The target is molybdenum cofactor guanylyltransferase from Oceanospirillum, or possibly one domain of it. Its site is a surface of helix, strand and loop, engaged here by a nanobody of 118 residues.

Target sequence: MSKQLNTIRPSEVTAVILAGGQGQRMGGQDKGWVSFNGRPMIHHVLSQVSPQVNHVLINANRSQKEYQSLGCDVVEDIEQGYHGPLMGMLTGLVSAKTDWVLFVPCDIPLLPEDIVQKLAAAIVDHGADIAVVHDGERLQPVISLMHRSLLPSLQEWLAAGKRKIDRWYMQHRMVVVRFDGSSDDFINLNTLQDVQALEQRL

Starting nanobody sequence: EVQLVESGGGLVQPGRSLTLSCAASGFEFILFVMGWYRQAPGKQRELVAAIVDRMTDYADSVKGRFTISRDNAKNSIYLQMNSLRPEDTALYYCAASVFSLGGGFDYWGQGTQVTVSS

Predicted structure:
Amino acid sequence: MSKQLNTIRPSEVTAVILAGGQGQRMGGQDKGWVSFNGRPMIHHVLSQVSPQVNHVLINANRSQKEYQSLGCDVVEDIEQGYHGPLMGMLTGLVSAKTDWVLFVPCDIPLLPEDIVQKLAAAIVDHGADIAVVHDGERLQPVISLMHRSLLPSLQEWLAAGKRKIDRWYMQHRMVVVRFDGSSDDFINLNTLQDVQALEQRL
Amino acid sequence: EVQLVESGGGLVQPGRSLTLSCAASGFEFILFVMGWYRQAPGKQRELVAAIVDRMTDYADSVKGRFTISRDNAKNSIYLQMNSLRPEDTALYYCAASVFSLGGGFDYWGQGTQVTVSS
Repeated sequence: MSKQLNTIRPSEVTAVILAGGQGQRMGGQDKGWVSFNGRPMIHHVLSQVSPQVNHVLINANRSQKEYQSLGCDVVEDIEQGYHGPLMGMLTGLVSAKTDWVLFVPCDIPLLPEDIVQKLAAAIVDHGADIAVVHDGERLQPVISLMHRSLLPSLQEWLAAGKRKIDRWYMQHRMVVVRFDGSSDDFINLNTLQDVQALEQRL
Repeated sequence: EVQLVESGGGLVQPGRSLTLSCAASGFEFILFVMGWYRQAPGKQRELVAAIVDRMTDYADSVKGRFTISRDNAKNSIYLQMNSLRPEDTALYYCAASVFSLGGGFDYWGQGTQVTVSS
């Protein structure tokens, strides 16, 4: 059933930038601080996301002082030793003060300026608890907007030793939202070759 | 108009295999969660398998025996059913929704009967 709200406003959203994975894929360097077009990747992500939300949290387990210098609250994973994005997402759900939480990774520097608007609209239109990005080619499971009430479910999932984000989403009212913009809007930069290739096209 | 058309059901002996097909039309196929449900006589309809993009989920009773797949070019999903057992006997429905499993399914096919018996 559709909620009574006509929209979800930026004032009701906290963004959590997932920077907690260590940067093994770029020579062990923290991906958030790898340069893209003359600026660290995290600067690009933050500049795109910050105008769309009430508050930004950075989930990071290293380089906390550097991330704090951006003027954002930094939160470490509640529990160490976990792999994959779900512990960072749990940490975000625990730490957020708003009912809606946007998750984005730190390695997608060209995020659309209307990502929150579109995900929120889909949630309202369909009465969903989760909206997940589809980039036109594939689902982007880490890029999602979800209601904080999912926190107990995620706690139970992780306590049961489960780690697959797609299996967890399948247990809830999730809607898929397609973005038809540039194919580069959701490109992940996983290697220095990826960075160089995208820089050359811009 | 949304249409879901199942095929491939039939009578088979225990231990054998069947492939079910569902052809979909009337919606943007890549965005929808697609699934197979089954209903045995006198029982509630239960999820067998679901797929969205490359993500799949299976009922515990069919894990390792059944495989759901999709072909975006043909707007179709399939259910490969191996090592069939008499308890797999049911009417199998194709279903589609913009929602995942927790949101329920909006569209249903007519169903195709699978009967596993000697």

All structures and changes in binding described here are computed, and none is measured. Numbering is sequential along each chain and follows no antibody scheme.

In the starting design, which is the first lead, CDR1 lies against target His134 and Arg178. CDR2 covers the target loop around Leu139 and the helix bearing Asp166, Arg167 and Met170. CDR3 meets target His126 and Ala128 and hydrogen-bonds to the backbone between Tyr169 and Met174.

The first trial, Leu31Asp in CDR1, scores below the starting design. Leu31 rests against target His134 and Arg178, whereas the variant cannot be placed on the target with confidence. Although aspartate might seem a natural partner for arginine, the result suggests that nonpolar contact is worth more here than a charge that is costly to desolvate.

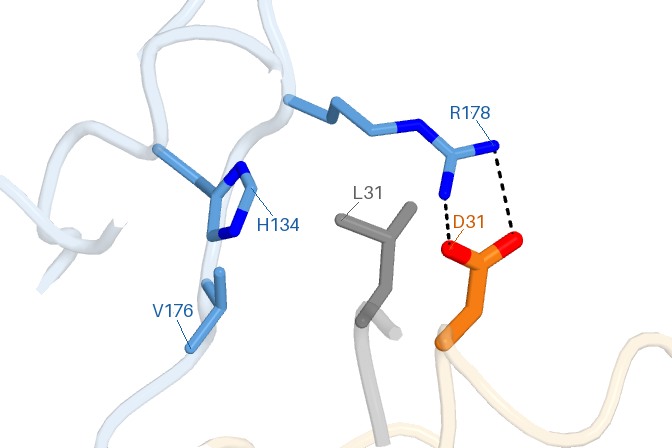
Leu31Asp is shown with the old side chain in gray, the new one in orange, and target His134, Val176 and Arg178 in blue. Dashes in these pictures mark polar contacts in a single prediction; a bond that most other predictions lack is treated as absent in the text.

In the second trial, Phe99Leu in CDR3 is predicted to bind more tightly and becomes the current lead. Phenylalanine touches target His126 and Ala128; leucine keeps Ala128 and exchanges His126 for Arg173 and Val175. Binder Leu31 also gains contact with target Val176. A smaller, branched side chain may let the loop settle more comfortably than a rigid ring does.

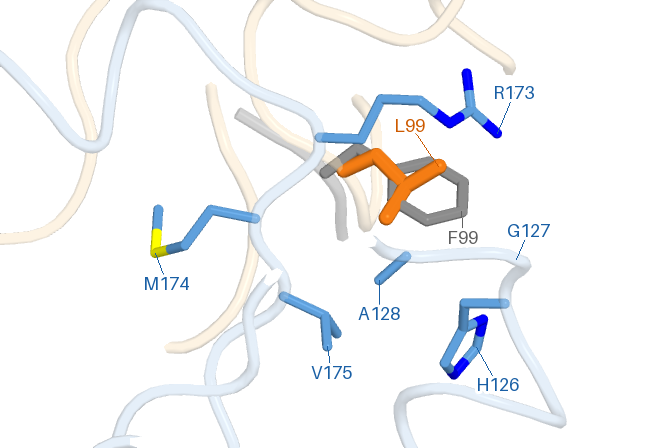
Phe99Leu is shown among target His126, Ala128, Arg173 and Val175.

With Asp53Met+Leu99Tyr, the third trial, predicted affinity falls sharply. In the current lead, Asp53 of CDR2 lies against target Leu139 and hydrogen-bonds to its backbone, while Leu99 meets target Ala128, Arg173 and Val175. The variant yields no reliable binding arrangement. Either the loss of a polar anchor or the return of a ring could be responsible, and this trial cannot separate them.

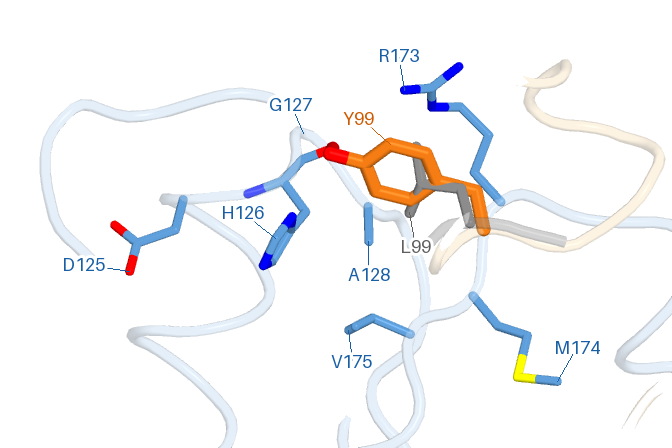
Leu99Tyr, one of the paired replacements, appears beside target His126, Ala128, Arg173 and Val175.

The fourth trial, Ile30Gln+Leu101Phe, scores about level with the current lead and is not retained. In CDR1, Ile30 only grazes target His134 and Arg178, and glutamine is just as loosely associated with His134, Gly136 and Glu137. In CDR3, Phe101 replaces light contact with target Met170 and His172 by closer packing against Gln171 and His172, with a backbone hydrogen bond to the latter. Binder Met55 also reaches target Met174, yet these added contacts bring no evident net benefit.

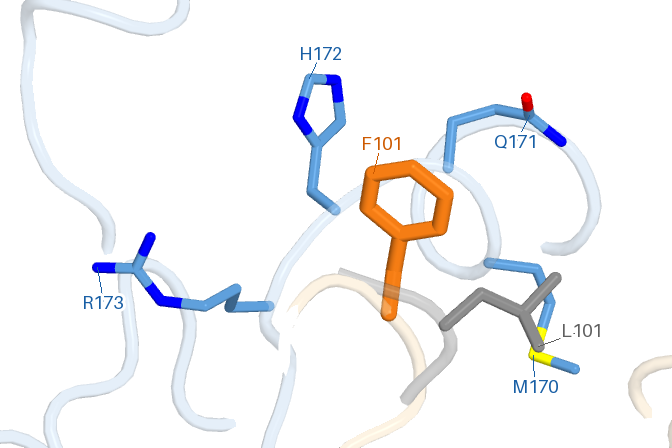
Leu101Phe is drawn with target Met170, Gln171, His172 and Arg173.

Asp53Met alone, in the fifth trial, is far inferior by the score. Again the complex cannot be modelled confidently, so this replacement suffices for a large loss without any change at position 99. Methionine cannot reproduce the carboxylate's hydrogen bond to the backbone of target Leu139, which probably helps hold CDR2 in place.

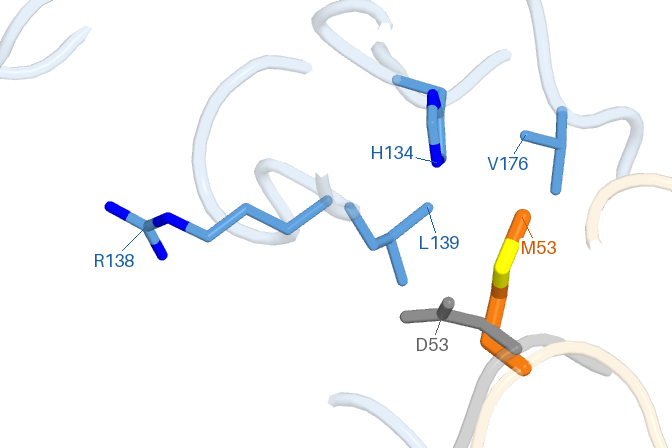
Asp53Met is shown near target His134, Arg138, Leu139 and Val176.

The sixth trial, Ile30Leu+Arg54Asn, leaves predicted affinity essentially unchanged, and the current lead stands. Leu30 merely brushes target Arg178. Asparagine at CDR2 position 54 removes a positive charge close to target Arg138 but finds no stable partner. Elsewhere, binder Met55 gains contact with target Met174, and binder Asp57 a hydrogen bond to Gln171. Relieving the apparent repulsion thus offers no advantage, at least in this combination.

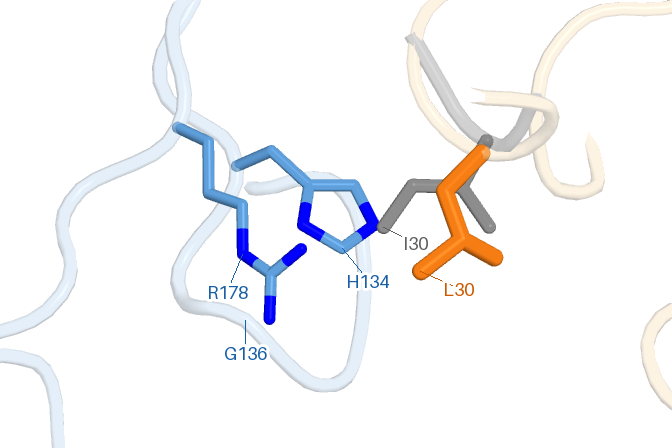
Ile30Leu appears alongside target His134, Gly136 and Arg178.

Ile30Arg, the seventh trial, is predicted to diminish binding. The faint contacts of isoleucine with target His134 and Arg178 give way to an equally faint one with Gly136. Since neutral replacements are tolerated here in the paired trials, a plausible cause is the positive charge introduced near target Arg178.

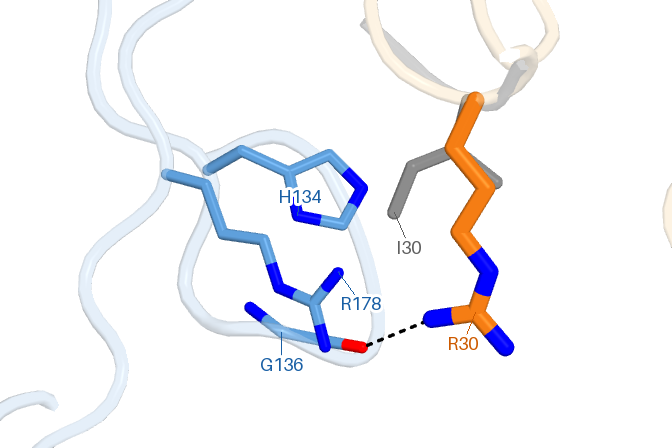
Ile30Arg is drawn with target His134, Gly136 and Arg178.

In the eighth trial, Ile30Pro scores on a par with the current lead and is not carried forward. Proline makes no lasting contact with the target, and binder Leu31 loses its contact with target Val176. Tolerance of so different a residue suggests that packing at position 30 contributes little.

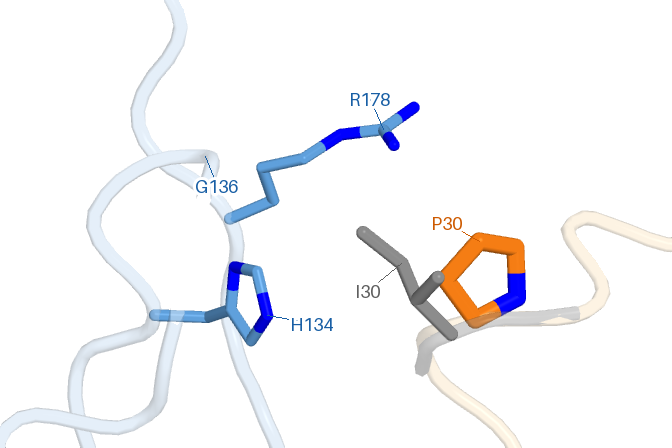
Ile30Pro is shown beside target His134, Gly136 and Arg178.

The ninth trial, Val98Arg in CDR3, is predicted to boost binding, and the replacement joins Leu99 in the current lead. Arginine preserves the contacts of valine with target His126 and Val175 and adds a hydrogen bond to the backbone of Val176. Binder Met55 also comes against target Tyr169. The aliphatic stem of arginine appears to stand in for valine while its guanidinium group reaches a carbonyl on the target strand.

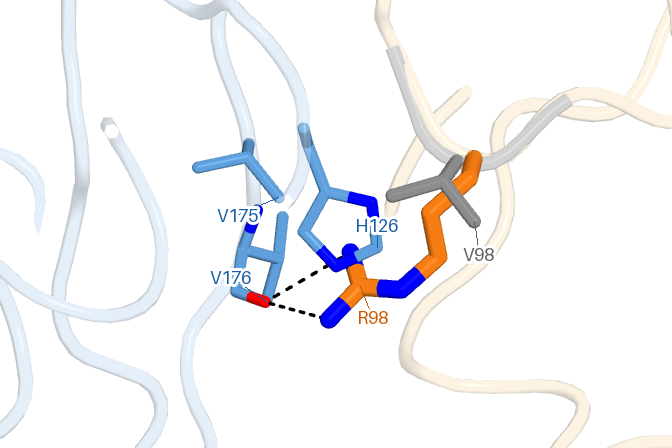
Val98Arg is shown with target His126, Val175 and Val176.

Leu99Phe, the tenth trial, scores below the current lead. Leucine here contacts target Ala128 and Val175, whereas the restored phenylalanine lies against His126, Arg173 and Val175. Leucine is therefore preferred with either valine or arginine at binder position 98, probably for its shape, since the ring has no shortage of contacts.

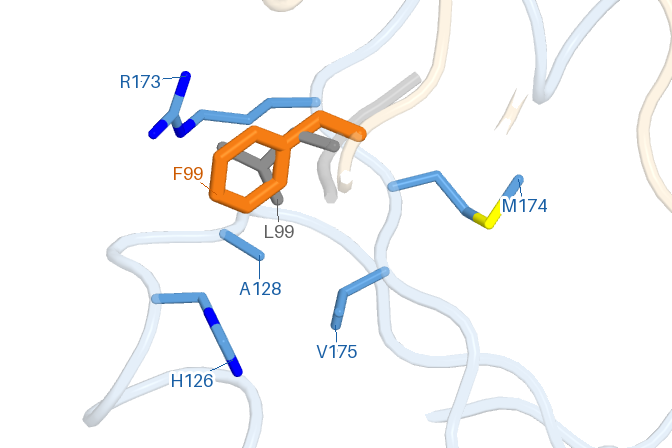
Leu99Phe appears among target His126, Ala128, Arg173 and Val175.

In the eleventh trial, Arg98Tyr is predicted to bind much more weakly. Tyrosine keeps target His126 but loses both the Val175 contact and the hydrogen bond to Val176. Binder Ile30 and Met55 also part from target Arg178 and Tyr169, respectively. A stiff ring presumably cannot follow the path of arginine to the backbone and may shift the wider interface.

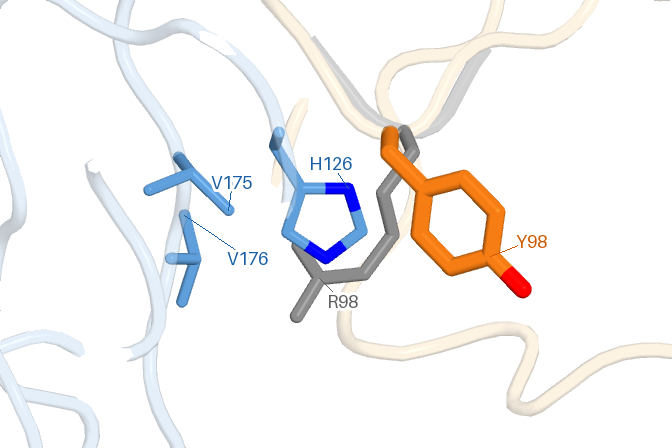
Arg98Tyr is drawn beside target His126, Val175 and Val176.

With Ser100Gly in CDR3, the twelfth trial, predicted affinity rises greatly, and the variant becomes the current lead. Serine hydrogen-bonds to the backbone of target Tyr169, His172 and Met174 and sits against Met170 and Met174. Glycine only skims Met170, His172 and Met174, and binder Arg98 and Leu99 both lose contact with target Val175. These contacts do not explain the gain. Glycine may relieve crowding or allow a backbone conformation that is strained for serine.

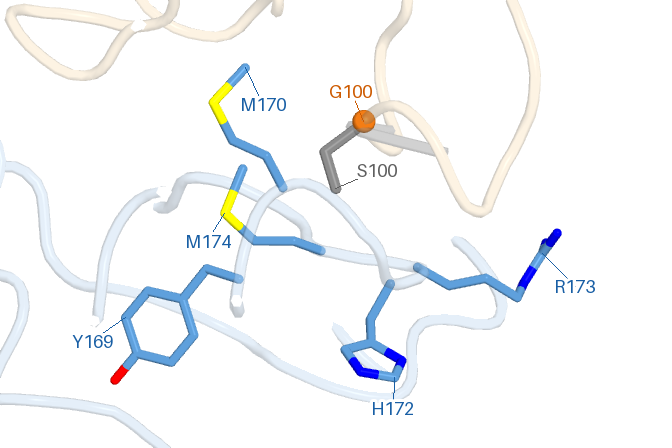
Ser100Gly is shown with target Tyr169, Met170, His172 and Met174.

The thirteenth trial, Leu101Trp, scores far below the current lead. Both residues lie against target Met170 and share a backbone hydrogen bond with it. Binder Leu99 regains target Val175 and binder Gly102 adds a backbone hydrogen bond to Met170, while binder Ile30 loses target His134. The contacts give no clear reason for so large a loss, although the indole may be too bulky for this part of the loop.

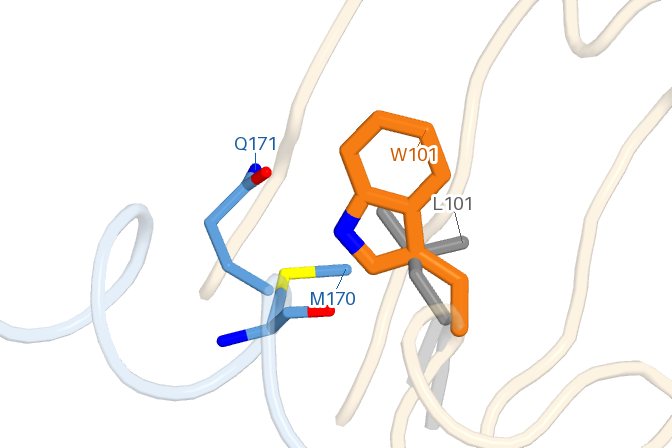
Leu101Trp appears next to target Met170 and Gln171.

Leu99Tyr alone, in the fourteenth trial, is markedly inferior by the score. Leucine now contacts target His126 and Ala128 and forms a backbone hydrogen bond with Met174. Tyrosine keeps that bond and the His126 contact, adds a hydrogen bond to His126, and trades Ala128 for Arg173 and Val175. Together with the phenylalanine results, this suggests that an aromatic ring fits poorly here, even with an extra polar interaction.

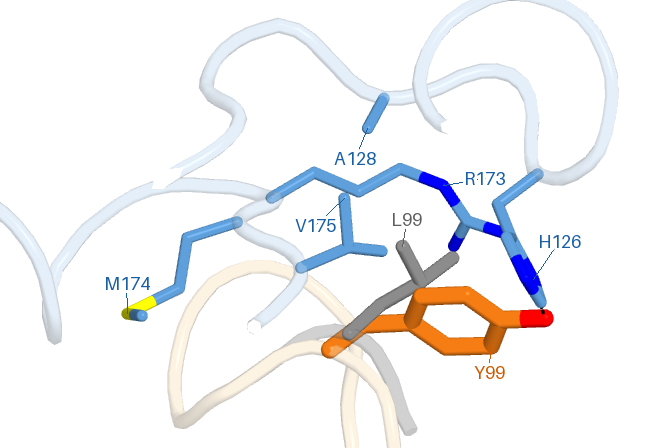
Leu99Tyr is drawn among target His126, Ala128, Arg173, Met174 and Val175.

The fifteenth trial, Phe32Tyr+Met55Phe, is superior by the score, and both replacements are retained. Neither residue at CDR1 position 32 makes sustained contact with the target. In CDR2, Phe55 keeps the contacts of methionine with target Leu139 and Asp166 and exchanges Tyr169 and Met170 for Pro141. Binder Arg54 gains a hydrogen bond to the backbone of target Leu139. An aromatic face against leucine and proline is a plausible source of the gain, but an indirect effect of Tyr32 cannot be excluded.

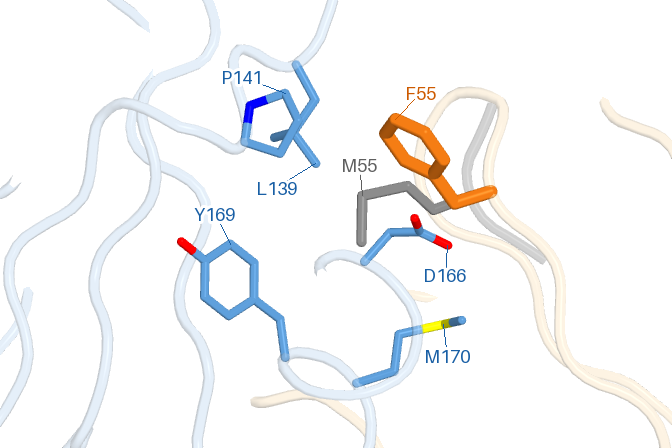
Met55Phe is shown with target Leu139, Pro141, Asp166, Tyr169 and Met170.

The best design of the series is thus Phe32Tyr+Met55Phe+Val98Arg+Phe99Leu+Ser100Gly. It scores far above the starting design, and its interface is predicted with confidence.

Final nanobody sequence: EVQLVESGGGLVQPGRSLTLSCAASGFEFILYVMGWYRQAPGKQRELVAAIVDRFTDYADSVKGRFTISRDNAKNSIYLQMNSLRPEDTALYYCAASRLGLGGGFDYWGQGTQVTVSS

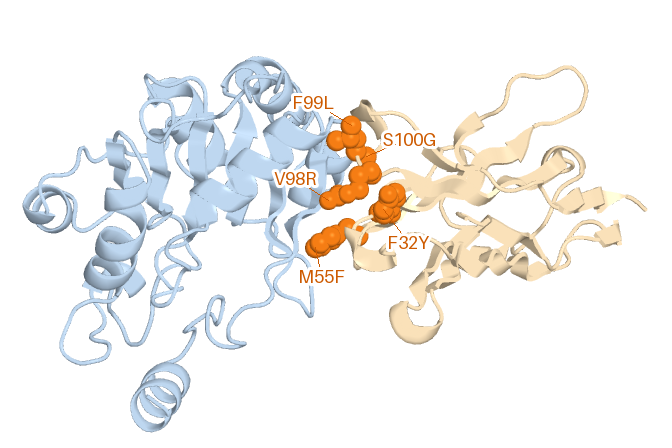
The final complex is shown with the target in pale blue, the binder in pale orange, and side chains that differ from the start as orange spheres.

Against this target, the predictions favor hydrogen bonds to the target backbone, flanked by nonpolar side chains of suitable size. In CDR3, this means arginine at 98 to reach target Val176, leucine at 99 against His126 and Ala128, glycine at 100, and leucine in preference to tryptophan at 101 beside Met170. In CDR2, they favor Asp53 at the backbone of target Leu139 and Phe55 against Leu139 and Pro141, the latter replacement assessed only together with Tyr32. In CDR1, nonpolar Leu31 is preferred, while position 30 accepts several neutral residues. The modelled salt bridges from binder Glu28 to target Arg178 and from binder Asp57 to target Arg167 persist, although their value is untested. The predictions disfavor aspartate at 31, arginine at 30, methionine at 53, tyrosine at 98 and either phenylalanine or tyrosine at 99.